Student: The target is a GNAT family N-acetyltransferase from Micrococcales, and the binder is a nanobody, numbered sequentially along its chain.

Target: MGPTDLAVEQGTPDDVTQAVALLDGARRWLHERSIDQWRHAIPAEVVLGDAERGELFVVRDQSGLQAIITVTDHDAETWGTDTAPALYVHRLAVAQASRGRGLGHELLSWASARAADQRKTFVRLDCTDDNHGLRRFYESQGFQHVRDTTVTAPGSTRVLGSSLYQRAVASPDRGPGRHGDERSDARRT

Starting binder: QVQLQESGGGSVQAGGSLRLSCVASGSISGIFLMDWYRQAPGKQRELVAGIFSSGYTIYGDFVKGRFTISRDNAKNTVYLQMDSLKPEDTAVYYCAATSRIGPGRYGTYWGHGTQVTVSS

Structure prediction before any mutation:
Amino acid sequence: MGPTDLAVEQGTPDDVTQAVALLDGARRWLHERSIDQWRHAIPAEVVLGDAERGELFVVRDQSGLQAIITVTDHDAETWGTDTAPALYVHRLAVAQASRGRGLGHELLSWASARAADQRKTFVRLDCTDDNHGLRRFYESQGFQHVRDTTVTAPGSTRVLGSSLYQRAVASPDRGPGRHGDERSDARRT
Amino acid sequence: QVQLQESGGGSVQAGGSLRLSCVASGSISGIFLMDWYRQAPGKQRELVAGIFSSGYTIYGDFVKGRFTISRDNAKNTVYLQMDSLKPEDTAVYYCAATSRIGPGRYGTYWGHGTQVTVSS
Repeated sequence: MGPTDLAVEQGTPDDVTQAVALLDGARRWLHERSIDQWRHAIPAEVVLGDAERGELFVVRDQSGLQAIITVTDHDAETWGTDTAPALYVHRLAVAQASRGRGLGHELLSWASARAADQRKTFVRLDCTDDNHGLRRFYESQGFQHVRDTTVTAPGSTRVLGSSLYQRAVASPDRGPGRHGDERSDARRT
Repeated sequence: QVQLQESGGGSVQAGGSLRLSCVASGSISGIFLMDWYRQAPGKQRELVAGIFSSGYTIYGDFVKGRFTISRDNAKNTVYLQMDSLKPEDTAVYYCAATSRIGPGRYGTYWGHGTQVTVSS
């Protein structure tokens, strides 16, 4: 029995309660393993905002919401002045009952197809640098490490590391005989 | 709907080569990405290689350099050339296609898989 065909749908405000429950389940799983990713619960207001902006996407089956992903056109807080055309992935979560069905990679494949359709160059994402399992998963899905960054949590002495990843979905600069990039600084490789 | 049919699997000795093929049929004009995935018993499904409609290719880190994905648009066929095969490459290999199925909507379609077995 092979994998089952799936569709990714735009989420709505009606999905927020289940989406928050999915995120909380993923957070609790990480906390039990002492991983700092999503140390605090993600507020429902954040997920509602994702849905209201049309940035939340979901996978459903007969038993309900099985996976979520938020995609945006920018993430200056994380990527700073690196403004390469990209689709930014946030809040990717898979229901525990659906783990092992490959929904994580299907959503990343969907994000890559969407990014290519929107003429972006990259899909981008990040995770805490101590989440070695998620880093290995991203690398197994063809994502390349770009850099680490650090943040100091407000009211805390802890410096938290974040690892930034991207996967190219187009390379206008990668062919023989390509004309000069109208951007004066075509960064490829 | 999109239908995918894999072929080219089989048994080979370590160090050998195989070429997998995946033929797409049906409503294929919406396809933006065709991938090969593999799954060994007890392991998660993992990306092997992908090719976008633009011709851009991606590879999983573990197989980069040994495998090559390519496409023949006239035949709606994607190939995976697998060289320097190792026993750990033993798995069921699946073809997948990501296609537009409506405004802002994409679906993923899967083949039935083809077994690759690499013996020591």

How does it sit?

Tutor: All structures and binding changes here are computed predictions, not observations. The binder covers a target helix: F32 touches A113, T98 hydrogen-bonds to S109, and R100 and Y106 engage D117. Its CDR2 lies against target residues R167 to S171, while its framework meets H105 and Q141.

Student: Binder Y56 rests on target A168 through S171, and binder G104 grazes R114. Say we introduce Y56->W and G104->N. Gain, loss, or no real change?

Tutor: A predicted gain, so both enter the parent sequence. W56 keeps those contacts and hydrogen-bonds to the target's A168 backbone, plausibly through its indole NH. N104 hydrogen-bonds to target Q10. Either mutation could be responsible.

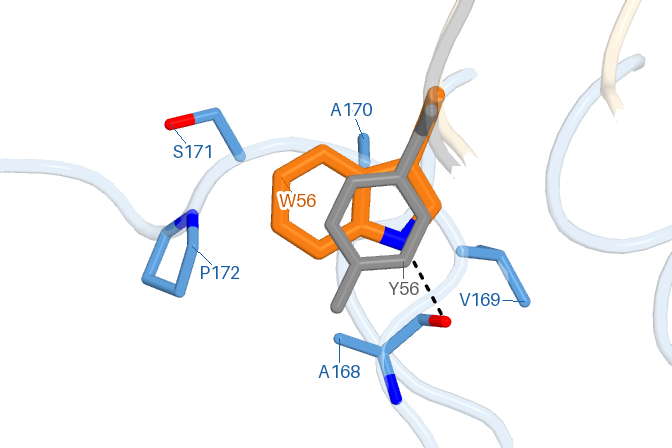
Y56->W beside target A168 to P172, with the old side chain gray, the new one orange and target residues blue. These views use one predicted model apiece and draw its polar contacts as dashes; the discussion ignores those that don't recur across predictions.

Student: Binder Y106 pairs backbones with target V8, touches W110 and hydrogen-bonds to D117. Binder Y109 rests on D5. How do Y106->L and Y109->N change binding?

Tutor: They erode predicted binding severely, leaving no reliable pose. Losing aromatic surface may be the cause, but the two effects cannot be separated.

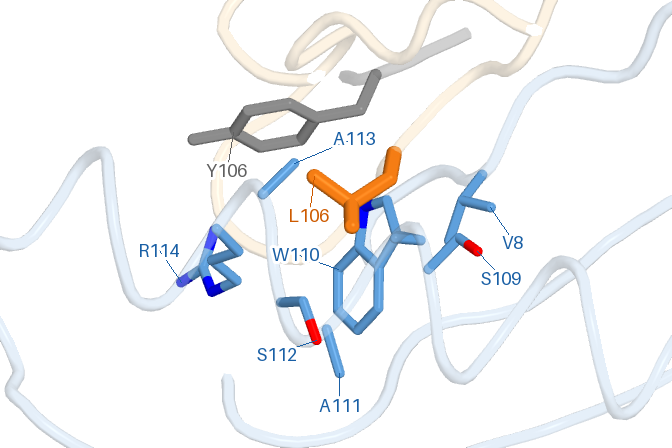
Y106->L overlaid on the parent's pose, near target V8, W110 and R114.

Student: Binder R105 forms a salt bridge with target E9. How would R105->Y change engagement?

Tutor: Modelled engagement weakens sharply, and no convincing placement emerges. Tyrosine has no positive charge to offer the glutamate, which suggests that this pairing matters.

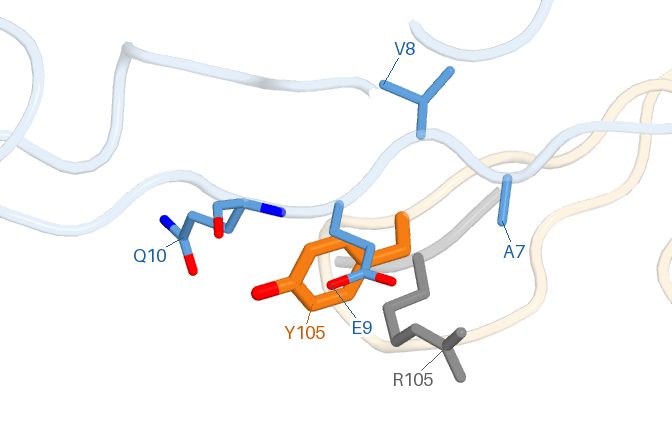
R105->Y overlaid on the parent's pose, beside target A7 to Q10.

Student: Binder W56 covers target A168 through S171, and Y106 contacts V8, W110 and D117. Would W56->R with Y106->F bind any differently from the parent sequence?

Tutor: Yes, far more weakly in the prediction, with no trustworthy pose. Phenylalanine lacks the hydroxyl that can bond to D117, and arginine replaces a broad ring with a flexible, charged chain. Either might hurt.

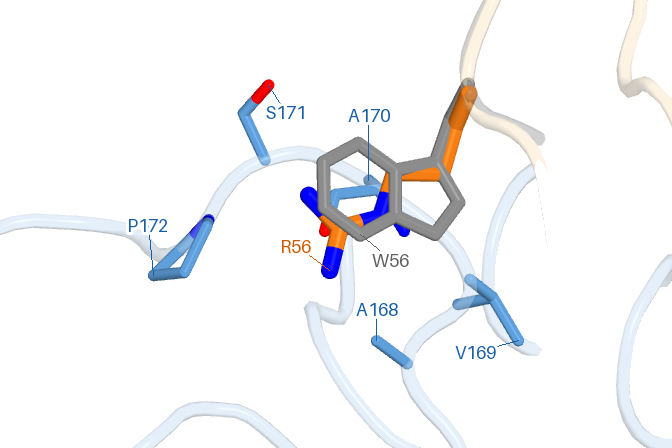
W56->R beside target A168 to P172.

Student: Does W56->N alone, at that same target loop, make a better or worse binder?

Tutor: A much worse one, computationally, and its placement is uncertain. Asparagine can donate a hydrogen bond but is probably too small to cover the loop.

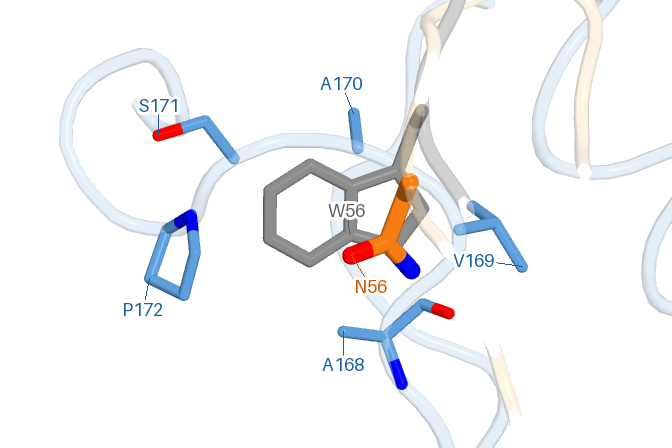
W56->N beside target A168 to P172.

Student: Binder T108 touches target L6 and pairs with its backbone. With T108->I, is it gain, loss, or no change?

Tutor: A large predicted gain, and this variant becomes the parent sequence. I108 keeps both interactions and also reaches target E106. Isoleucine retains threonine's strand-friendly branching while adding nonpolar surface, which likely suits L6. Binder N104 now bonds to Q10 backbone to backbone and touches F57.

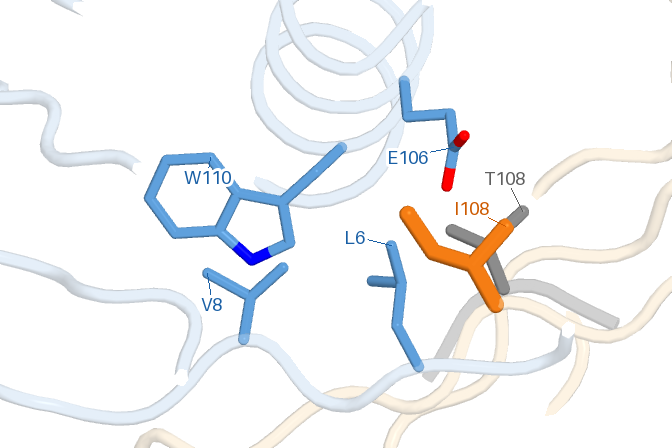
T108->I among target L6, V8, E106 and W110.

Student: Binder D35 hydrogen-bonds to target S109. What does D35->N do to binding?

Tutor: It erodes predicted binding heavily. The pose shifts, N35 bonds to target H105 and E106 instead, and binder L33 loses A113. The carboxylate may be the better partner for serine's hydroxyl, helping to fix the binder's position along the helix.

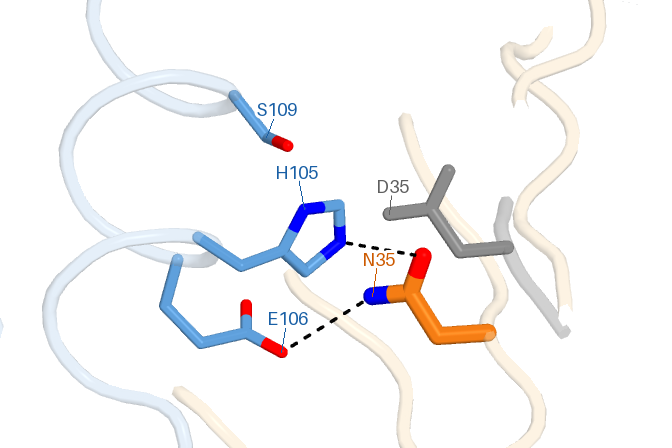
D35->N near target H105, E106 and S109.

Student: Binder S99 has no consistent target contact. How would S99->A affect engagement?

Tutor: It strengthens modelled engagement and joins the parent sequence. A99 makes no stable contact either, though binder W110 gains a hydrogen bond to target E106. An effect on CDR3 shape is possible, but the contacts don't establish why.

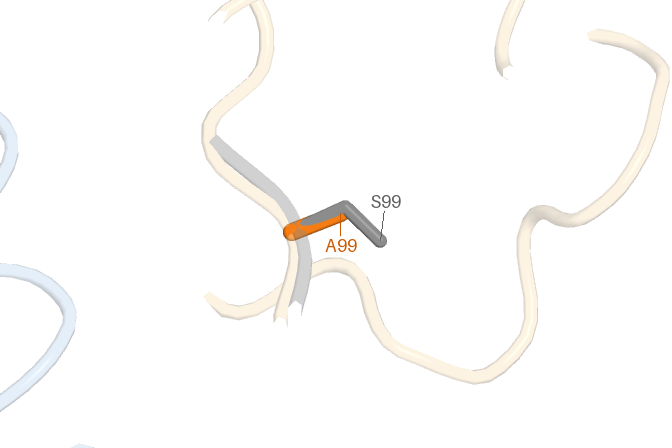
S99->A, with no target residue close enough to draw.

Student: Binder W56 now spans target A168 through P172. Would W56->M bind any differently?

Tutor: Yes, it is predicted to bind far more weakly. The binder shifts, M56 has no lasting target contact, and framework contacts with target H105 and S140 disappear. Hydrophobicity alone seems insufficient without a broad ring.

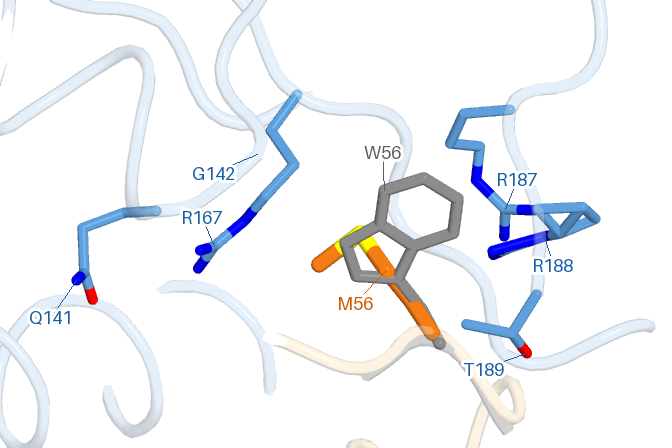
W56->M with the parent overlaid on the new pose, showing target Q141, G142, R167 and R187 to T189.

Student: Binder F52 nestles against target S112, A116 and V169. Does F52->W make a better or worse binder?

Tutor: A far worse one by prediction, without a dependable pose. The larger ring may not fit between the target's helix and loop.

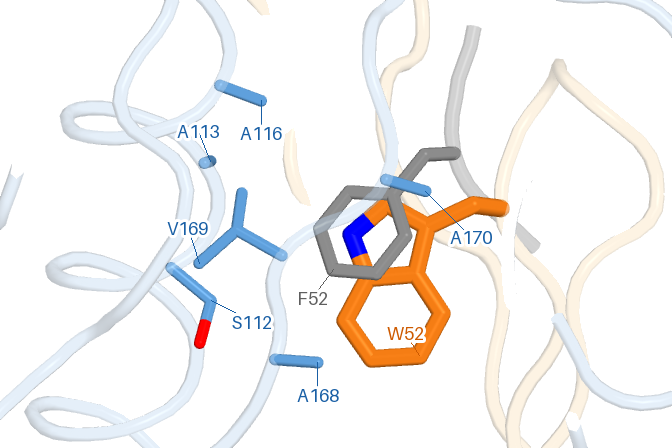
F52->W near target S112, A116 and V169.

Student: Binder L33 touches target S109 and A113, while Y106 contacts V8, W110, R114 and D117. Say we combine L33->I and Y106->D. Gain, loss, or neither?

Tutor: A large predicted loss, with no settled pose. Aspartate removes the ring and could repel target D117, although isoleucine's different branching may also contribute.

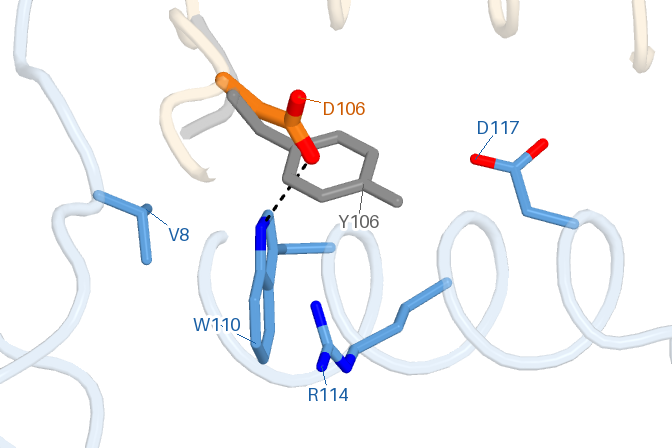
Y106->D near target V8, W110, R114 and D117.

Student: Back at binder F52, against target S112, A116 and V169, how does F52->R change binding?

Tutor: Predicted binding falls steeply, and no credible pose is found. This largely nonpolar patch probably accommodates a charge poorly.

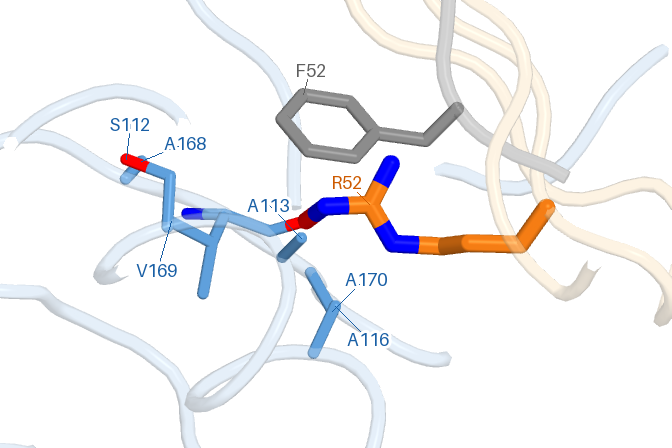
F52->R near target S112, A116 and V169.

Student: Binder T98 sits against target A113. How would T98->N change engagement?

Tutor: It greatly weakens computed engagement. N98 keeps A113 and gains a hydrogen bond to target S109, but binder Y37 loses its bond to that serine, and W56 loses P172. The amide may compete with Y37 and disturb the fit.

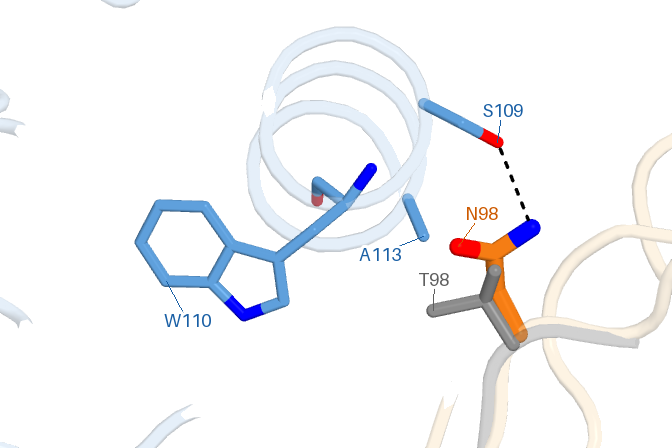
T98->N beside target S109, W110 and A113.

Student: Binder L33 touches target S109 and A113, and W56 covers A168 through P172. Would L33->W with the reversion W56->Y bind any differently?

Tutor: Yes, much more weakly, as modelled. W33 keeps A113 and bonds to target S109, while binder Y37 again loses that partner. Y56 lacks the A168 hydrogen bond and the P172 contact. Crowding at the helix and poorer loop coverage are both plausible causes.

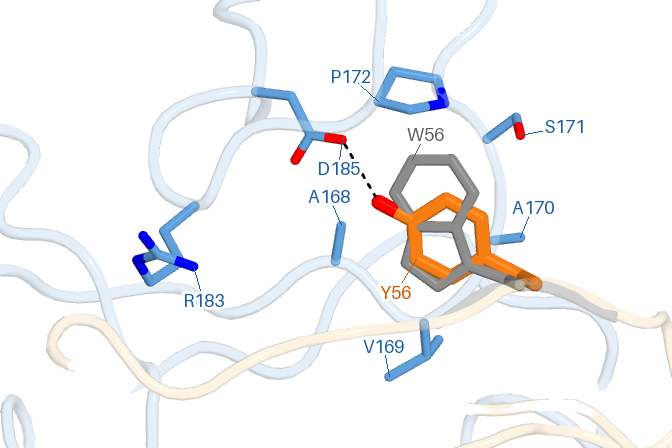
W56->Y near target A168 to P172, R183 and D185.

Student: Does F52->M, at the target's S112, A116 and V169 patch, make a better or worse binder?

Tutor: A worse one in the prediction, though less drastically than with tryptophan or arginine. The pose shifts, and M52 touches target S109 and S112, leaving A116 and V169. Methionine probably suits the chemistry but lacks phenylalanine's flat, rigid shape.

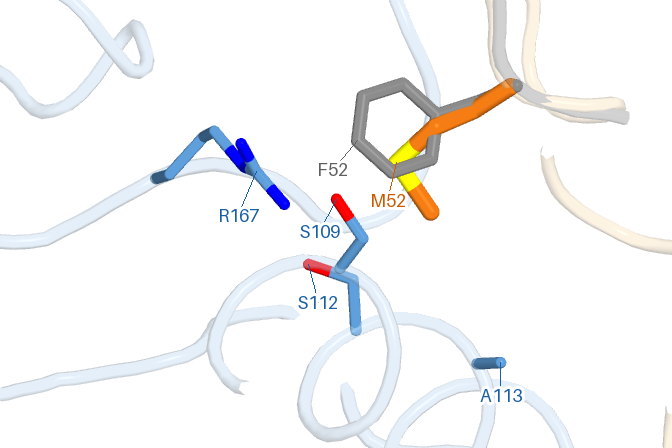
F52->M with the parent overlaid on the new pose, showing target S109, S112, A113 and R167.

Student: Which design is best overall?

Tutor: The one carrying Y56->W, G104->N, T108->I and S99->A. It is predicted to bind far better than the start, with a confidently modelled interface.

Final binder: QVQLQESGGGSVQAGGSLRLSCVASGSISGIFLMDWYRQAPGKQRELVAGIFSSGWTIYGDFVKGRFTISRDNAKNTVYLQMDSLKPEDTAVYYCAATARIGPNRYGIYWGHGTQVTVSS

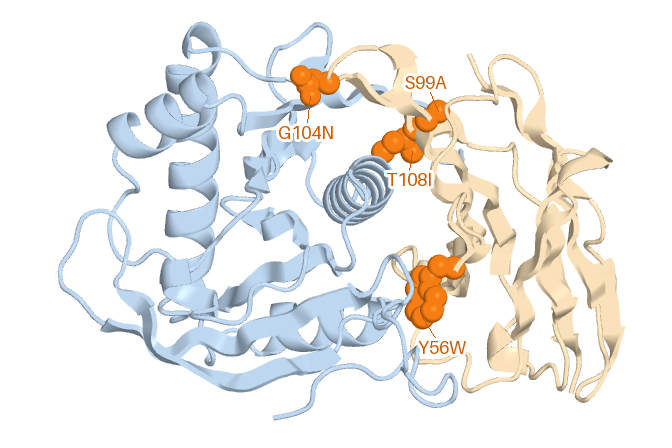
The final complex, with the target pale blue, the binder pale orange and changed side chains as orange spheres.

Student: So what does this target want from a binder?

Tutor: The predictions favor covering three regions. Along the target strand from L6 to Q10, they favor CDR3 backbone pairing, with nonpolar I108 against L6 and positive R105 opposite E9. Binder N104 and Y106 also pair there, though neither is tested alone.

On the target helix, they favor binder D35 and Y37 bonding to S109, with compact T98 against A113. Beside the target's A168 to P172 loop, they favor phenylalanine at binder position 52 and tryptophan at 56. Away from the contacts, alanine is preferred to serine at 99.

They argue against removing the charges at binder positions 35 and 105, putting bulk, charge or flexibility at 52, and giving up the ring at 56. They also disfavor extra hydrogen bonds to target S109 that come at the expense of existing ones.